Mutations in a minibinder designed against a UspA domain-containing protein

The target was a UspA domain-containing protein from a Paracoccaceae bacterium.

Target sequence: MSGGITHILCGVDGSPAACIAAERAAGLAVALGARLSFVAVARSGTPDPALAGYMRDEGIGEEPVPLLPEGAESCLATALSRAADAGYTGAVRLVRTGKVALTLISVADEIGADTIAIGRHRHSGLRRTVVGSVAQEIADRTSLTILSCCC

Starting binder sequence: SSLAIRLSLMSKKELFRYFDKEARRLYRRLRKRYKVKPSKRKRLRRLVKKYVVWGTLFLVELGYGPFADPDTMRMAKRQKKEALRDLRRFLRSQ

Predicted complex (target, then binder):
Amino acid sequence: MSGGITHILCGVDGSPAACIAAERAAGLAVALGARLSFVAVARSGTPDPALAGYMRDEGIGEEPVPLLPEGAESCLATALSRAADAGYTGAVRLVRTGKVALTLISVADEIGADTIAIGRHRHSGLRRTVVGSVAQEIADRTSLTILSCCC
Amino acid sequence: SSLAIRLSLMSKKELFRYFDKEARRLYRRLRKRYKVKPSKRKRLRRLVKKYVVWGTLFLVELGYGPFADPDTMRMAKRQKKEALRDLRRFLRSQ
């Protein structure tokens, strides 16, 4: 192992912070010769309103509506574009559902990633630690390398 | 399985187009095979669409693999089975 960074899994949600994370993860992957994979994680718990609308319009019924990844295709497309701008092409794309931190850890184990990259919104002043962050949740549950990229 | 993975990666627009395309394909096949009268065709379209939508949503959840939501998968499977049962009952009455 070349110091423990050989496969970076980058979580994306379409935010500006996630775009920065994608770009930085790609730059690092190029510099280190590491593999790069992207995952869009849909949050659980809220039915998808676009699917609900479609089902109502088609007269399918009023059954509970399944969860769908919110904007997963758009998030991944944006991340791939930022990676290509940074010189990395051919990143693997994944879509998952579940709680973000647990899902990122589980996917990293599944694909053999040694590093998790995520975006984090910059907060002014001293309140940074009050906002529950995905990075902190991951750090509490794993010893993988974590790249927390501020916008 | 390969289809399930591909479906699980679709955008919402792509997924809704897939629903429409597959429902239209199945509707045309069943209408012809069972010689469904024009007065009954609206009902056939609804039954086919419901079956295709829930069947596809079940496959989407399968495509998530170890991260599938068990409650969503169970619900989609149940709805698919009910839709198929209703569709079969309708076709037998033709």
């Amino acid at each position: 192992m070349s110091g423990g960074i050989t496969h970076i899994l980058c979580g994306v949600d379409g935010s500006p912070a996630a775009c920065i994370a994608a770009e930085r993860a790609a730059g690092l992957a190029v510099a280190l010769g590491a593999r790069l994979s992207f995952v869009a994680v849909a949050r659980s718990g809220t039915p998808d309103p676009a699917l609900a609308g479609y089902m109502r319009d088609e007269g399918i019924g009023e059954e509970p509506v399944p969860l769908l990844p919110e904007g997963a295709e758009s998030c991944l497309a944006t991340a791939l574009s930022r990676a290509a701008d940074a010189g990395y092409t051919g990143a693997v794309r994944l879509v998952r559902t579940g709680k973000v931190a647990l899902t990122l850890i589980s996917v990293a184990d599944e694909i053999g990633a040694d590093t998790i990259a995520i975006g984090r919104h910059r907060h002014s002043g001293l309140r940074r630690t009050v906002v529950g962050s995905v990075a902190q949740e991951i750090a509490d549950r794993t010893s993988l390398t974590i790249l927390s990229c501020c916008c | 399985s390969s289809l399930a993975i591909r479906l699980s990666l679709m955008s919402k627009k792509e997924l809704f187009r897939y629903f429409d395309k597959e429902a239209r394909r199945l509707y045309r096949r069943l209408r012809k095979r069972y010689k469904v009268k024009p007065s009954k065709r609206k009902r056939l379209r609804r039954l086919v669409k419901k079956y295709v939508v829930w069947g596809t949503l079940f496959l989407v959840e399968l495509g998530y693999g170890p991260f599938a939501d068990p409650d969503t998968m169970r619900m989609a499977k149940r709805q698919k089975k009910e839709a198929l049962r209703d569709l079969r009952r309708f076709l037998r009455s033709q």

Structures and outcomes were computed rather than measured, with each effect judged by comparing predicted interfaces.

The first candidate changed the binder's Lys12 to Arg, Val60 to Ile and Phe67 to Arg, and predicted binding was essentially unchanged. Arg12, in helix 2, kept lysine's salt bridge to target Asp48 but not its packing. Position 60 stayed clear of the target, while loop residue Arg67 gained a backbone hydrogen bond to target Arg43. The pose shifted, and the starting design remained the template.

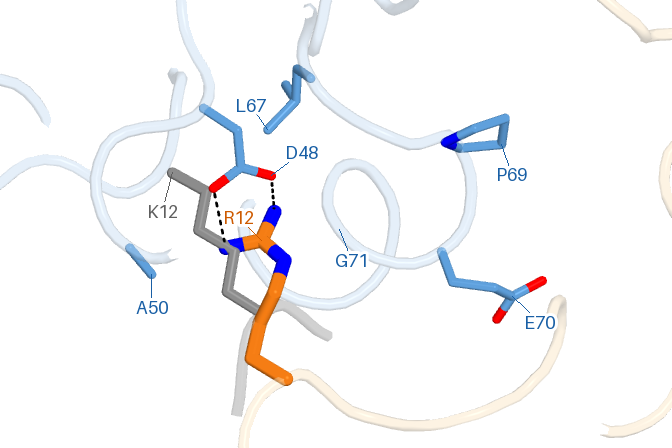
Lys12 (gray) to Arg (orange), with target residues in blue, including Asp48, Leu67 and Glu70. These views use one predicted model apiece and draw its polar contacts as dashes; only those that persist from model to model count as bonds in the text.

Lys12 to Arg with Met75 to Arg raised predicted affinity. Arg12 retained the salt bridge and packing with target Asp48, added packing against target Leu67 and Glu70, and formed hydrogen bonds with target Leu68 and Glu70. Arg75, in helix 4, only grazed the target's Glu63–Pro66 loop, much as methionine had. Arginine plausibly suits these acidic loops, although neither mutation was isolated. This candidate became the template.

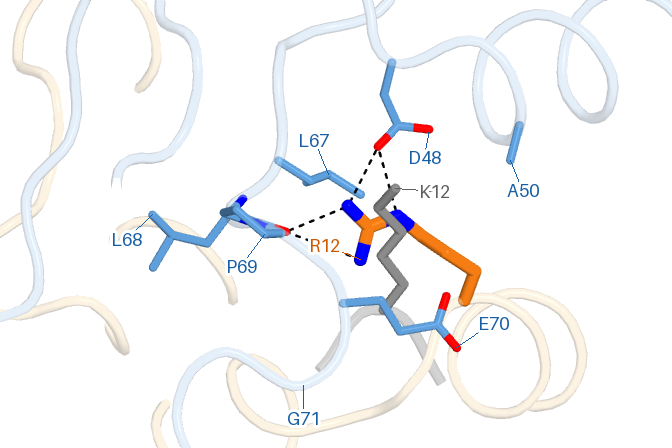
Lys12 to Arg beside target Asp48, Leu67, Leu68 and Glu70.

Combining Arg46 to His, Leu57 to Tyr and Phe67 to Tyr gave a far poorer predicted binder, with no reliable pose. In the template, Arg46 had hydrogen-bonded to the backbone of target Gly59, Leu57 had rested on target Leu51, and Phe67 on target Val95. A bulky tyrosine may have crowded the leucine pairing, but the cause was unresolved.

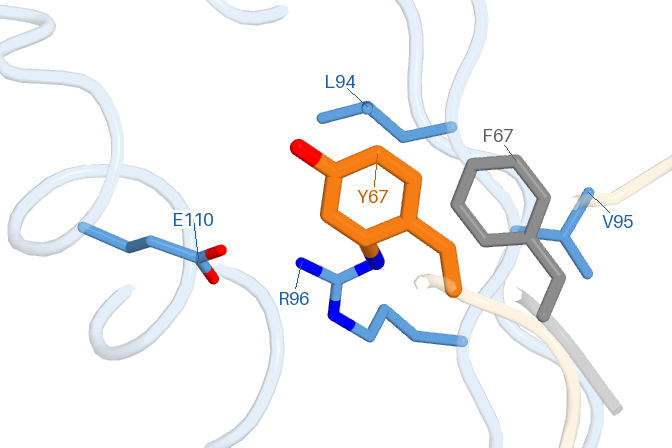
Phe67 to Tyr near target Leu94, Val95 and Arg96.

Gln79 to Tyr made no clear difference in silico. Both side chains lay against target Glu62 from helix 4, so the ring apparently just replaced an existing contact. The template was retained.

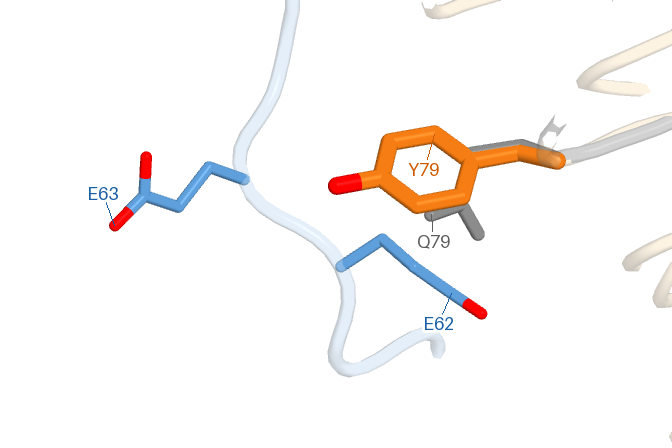
Gln79 to Tyr near target Glu62 and Glu63, with the old binder superposed on the new pose.

With Phe67 to His, predicted affinity also held level. Histidine packed against target Val95 as phenylalanine had, suggesting that this strand accepted a smaller, more polar ring. The mutation was not kept at this stage.

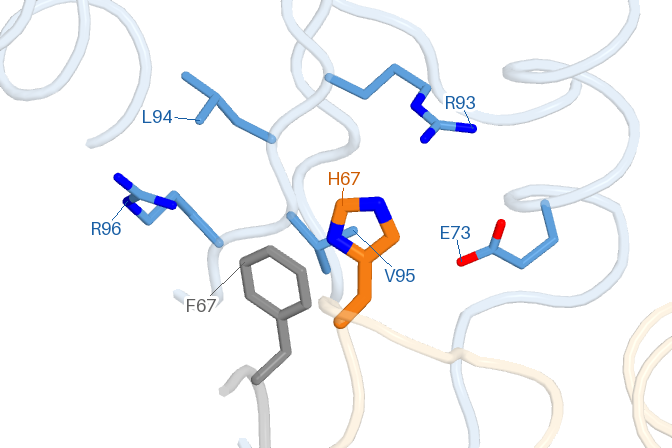
Phe67 to His beside target Arg93, Val95 and Arg96.

Phe19 to Ala together with Gln79 to Trp left predicted binding about the same and was not adopted. Phe19, in helix 2, had packed against target Leu51 and Tyr54, whereas alanine merely brushed Tyr54. Trp79 preserved the contact with target Glu62. The ring at position 19 seemed dispensable in this combination.

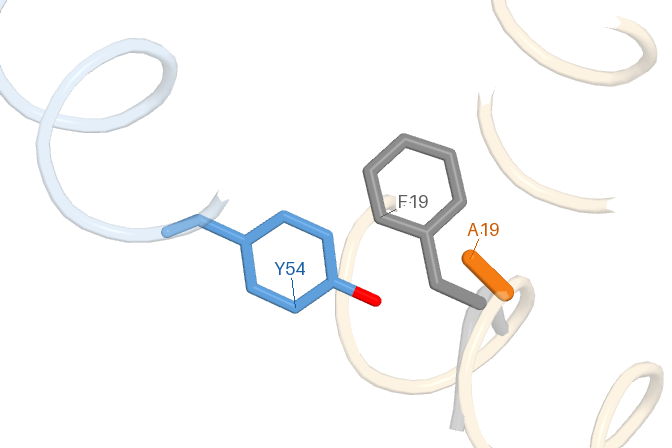
Phe19 to Ala beside target Tyr54, with the old binder superposed on the new pose.

The candidate bearing Arg12 to Glu, Thr72 to Ala and Gln79 to Lys was much less likely to bind, by the model, and could not be placed with confidence. Glutamate put a negative charge where arginine had engaged target Asp48 and Glu70, making repulsion a reasonable explanation. However, the mutations also replaced Thr72, which had touched target Val65, and Gln79, which had touched target Glu62.

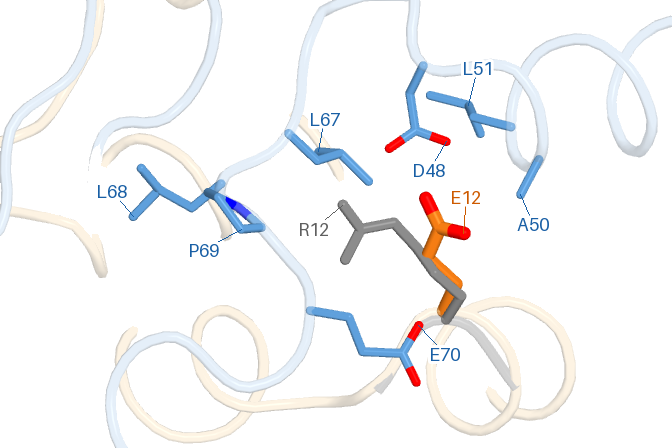
Arg12 to Glu near target Asp48 and Glu70, with the candidate superposed on the template's pose.

Predicted affinity fell sharply with Arg12 to Lys, Phe16 to Val and Lys50 to Asn, and no dependable pose emerged. Phe16 had covered Ala50, Leu51 and Tyr54 on a target helix, and Lys50 had formed a salt bridge with target Glu62. Because the starting design had accommodated Lys12, the collapse probably involved the lost ring, the lost charge or their combination with the reversion.

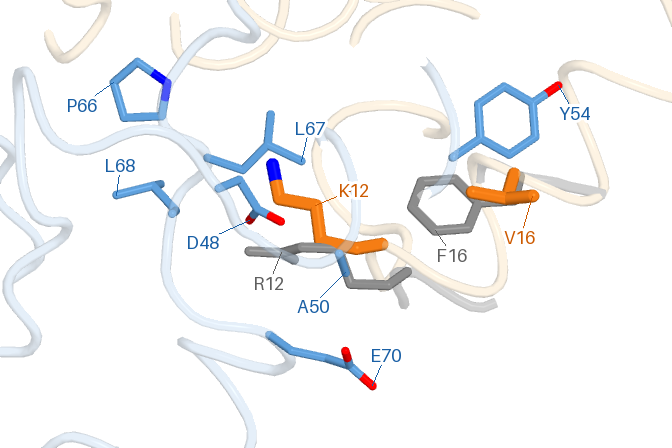
Arg12 to Lys and Phe16 to Val near target Asp48, Ala50 and Tyr54, with the candidate superposed on the template's pose.

Leu9 to Gln had no evident effect on predicted binding. Either residue, in helix 1, made only glancing contact with target Glu73, which may explain the tolerance. The template stayed as it was.

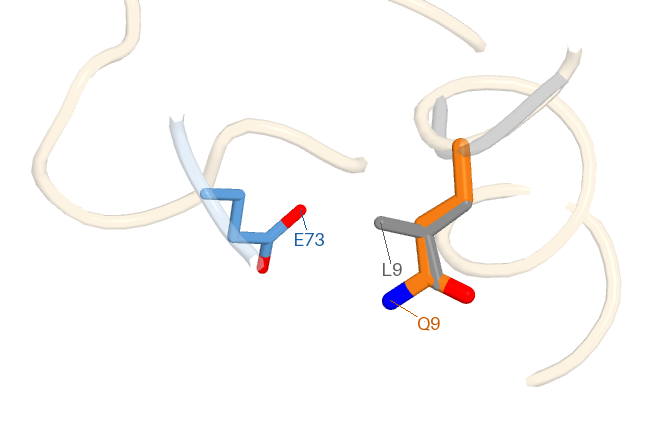
Leu9 to Gln near target Glu73, with the old binder superposed on the new pose.

A candidate joining Glu61 to Leu, Phe67 to His and Gln79 to Tyr outperformed the template in silico and replaced it. Glu61, in helix 3, had lacked a steady contact, whereas leucine lightly touched target Val65, Pro66 and Leu67. His67 skimmed the target's Arg93–Arg96 strand, Tyr79 stayed on target Glu62, and binder Tyr64 gained packing on target Val95. Since the other two mutations had been neutral individually, a nonpolar residue facing the hydrophobic loop was the likeliest contributor, though Leu61 was not tested alone.

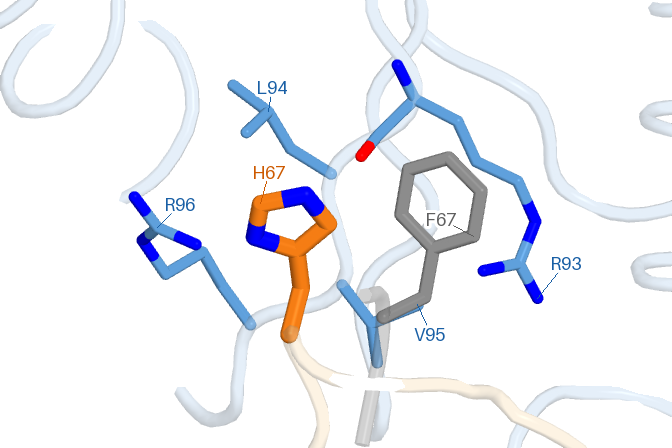
Phe67 to His along target Arg93 to Arg96, with the old binder superposed on the new pose.

Pairing Leu9 to Ile with Phe16 to Gly reduced predicted binding. Leu9 had by then packed against target Glu73 and Ser74, but isoleucine scarcely reached Glu73. Glycine gave up nearly all of the ring's contact with target Ala50, Leu51 and Tyr54, and may also have loosened helix 2. The pose moved, and Arg12 lost its salt bridge to target Asp48.

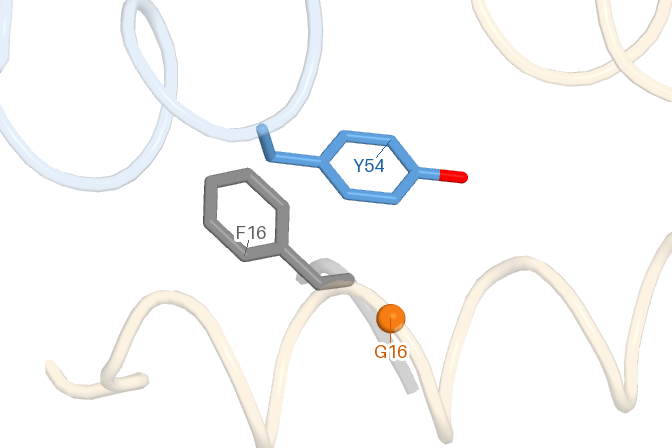
Phe16 to Gly near target Tyr54, with the old binder superposed on the new pose.

Phe19 to Thr, Leu57 to Lys and Ala76 to Gly together underperformed severely in silico, leaving no credible pose. Phe19 had contacted target Tyr54, and Ala76 had just reached target Val65. Leu57 had sat against target Leu51 and Leu67, where a charge would be costly to bury. Given the earlier tolerance of Ala19, Lys57 was the stronger suspect, although glycine could also have weakened helix 4.

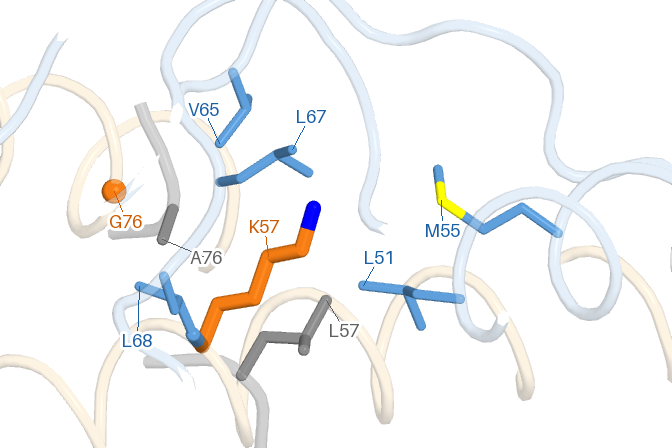
Leu57 to Lys and Ala76 to Gly near target Leu51, Val65 and Leu67.

The combination of Leu9 to Phe, Tyr64 to Trp and His67 to Asn was a much poorer predicted binder. Phe9 lost leucine's contacts with target Glu73 and Ser74. Trp64, in helix 3, packed against target Pro69 and Val95 but lacked tyrosine's hydrogen bond to the backbone of target Leu68. Asn67 gained a backbone-to-backbone hydrogen bond with target Val95, which apparently could not offset the losses.

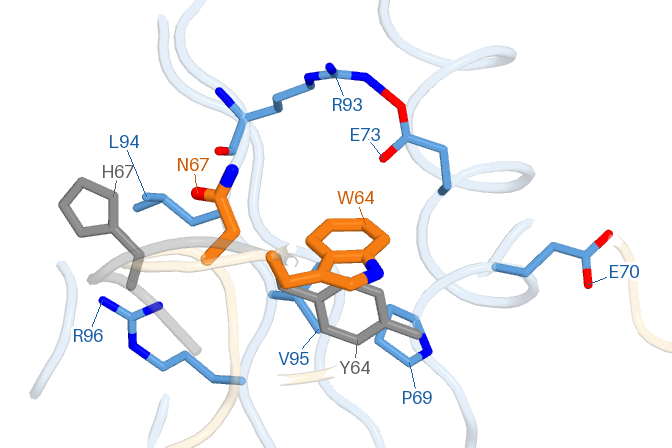
Tyr64 to Trp and His67 to Asn near target Pro69, Arg93 and Val95, with the old binder superposed on the new pose.

Val60 to Ile, on its own, improved predicted binding and was carried into the template. Both residues, in helix 3, only brushed target Leu67, while binder Ser8 gained contact with target Glu73. The extra carbon may have refined the hydrophobic fit, but the contacts did not clearly explain the gain, and the mutation had been part of the neutral first candidate.

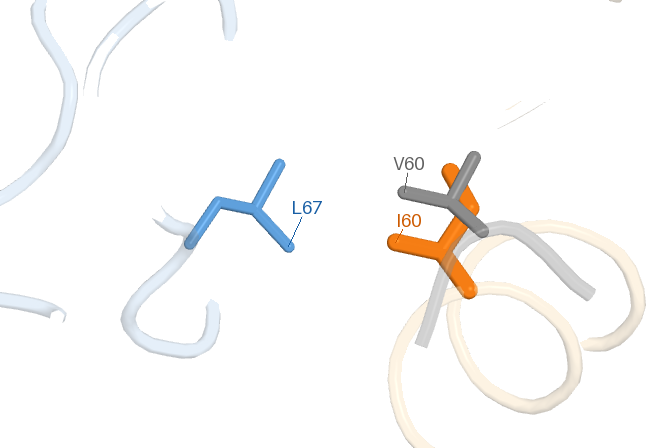
Val60 to Ile beside target Leu67.

Predicted affinity declined with Phe19 to Met, Lys40 to Glu and Tyr64 to Arg. Met19 maintained packing on target Tyr54, and position 40 remained away from the target. Arg64 kept contact with target Val95 and hydrogen-bonded to target Pro66 and Thr97, but surrendered tyrosine's packing on target Leu67 and Leu68 and its hydrogen bond to Leu68. That exchange was a plausible cause.

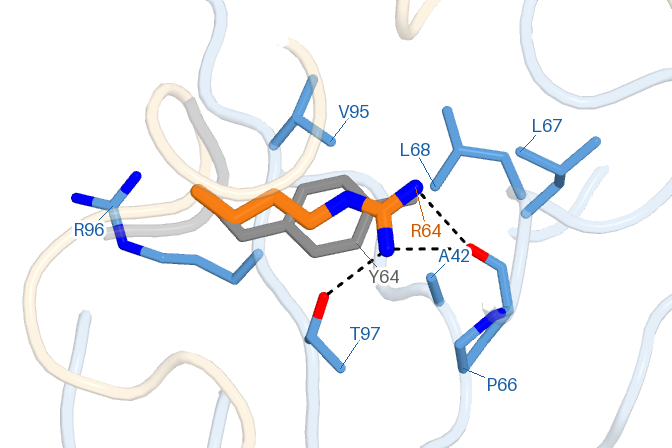
Tyr64 to Arg among target Pro66, Leu67, Leu68, Val95 and Thr97, with the old binder superposed on the new pose.

Phe16 to Ala made the binder less likely to bind, by the model. Alanine still touched target Tyr54 but no longer reached target Ala50 or Leu51. Binder Phe19 picked up contact with Leu51 without rescuing the result. This isolated mutation supported the inference that the patch needed a large hydrophobic side chain.

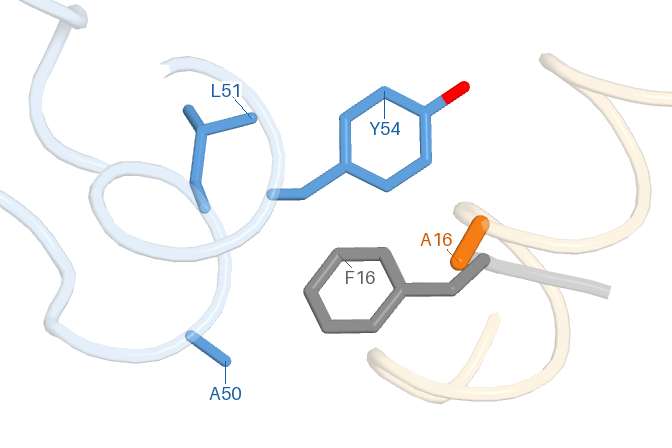
Phe16 to Ala facing target Ala50, Leu51 and Tyr54.

Gly63 to Ala with Ala68 to Ile lowered predicted affinity. Before and after, position 63 in helix 3 barely met target Arg93, and loop position 68 barely met target Val95, Arg96 and Thr97. Binder Ser8 lost its contact with target Glu73, but the contacts otherwise offered little explanation.

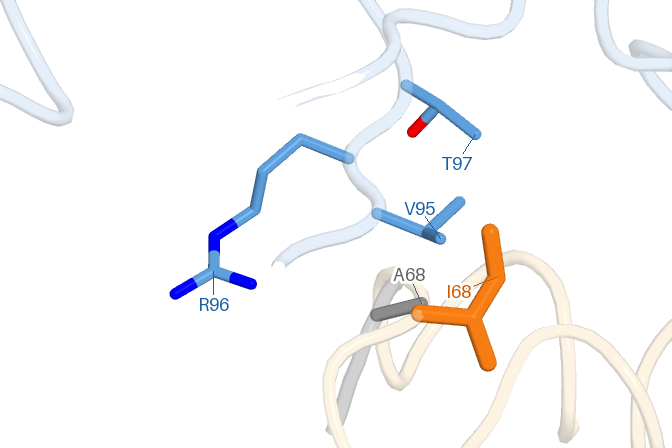
Ala68 to Ile near target Val95, Arg96 and Thr97.

The best design was the template established by Val60 to Ile, which also carried Arg12, Leu61, His67, Arg75 and Tyr79. It far outperformed the starting design in silico and had a confidently predicted interface.

Final binder sequence: SSLAIRLSLMSRKELFRYFDKEARRLYRRLRKRYKVKPSKRKRLRRLVKKYVVWGTLFLILLGYGPHADPDTMRRAKRYKKEALRDLRRFLRSQ

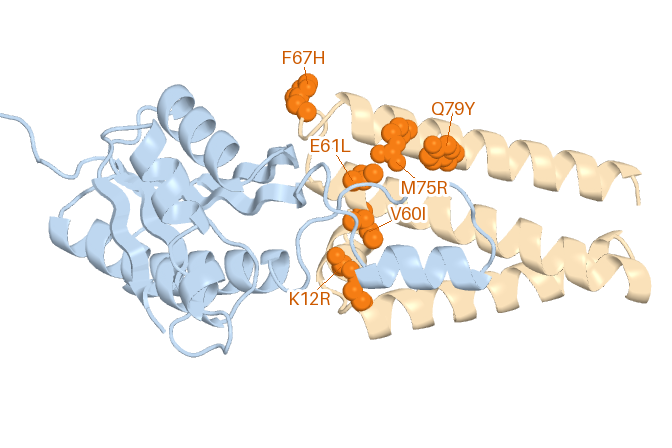
The final complex, with the target pale blue, the binder pale orange and side chains differing from the start as orange spheres.

Overall, the predictions favored a hydrophobic center bordered by positive charges. In the center, they favored a large ring at binder position 16 against target Ala50, Leu51 and Tyr54, and aliphatic residues at 57, 60 and 61 toward target Leu51, Val65 and Leu67. Tyrosine at 64 combined packing with a hydrogen bond to the backbone of target Leu68. Binder Val53 and Trp54, never varied, covered target Ile60 and Met55, respectively.

Around this center, the preferred design placed Arg12 at target Asp48 and Glu70, Lys49 at target Glu58, Lys50 at target Glu62, and Arg75 along the backbone of target Glu63 and Pro64. Binder positions 19, 67 and 79 accepted some substitutions. The predictions argued against shrinking Phe16 and, less directly because these came in combinations, against an acid at 12, a charged or bulky residue at 57, replacing Tyr64, or enlarging positions 63 and 68 together.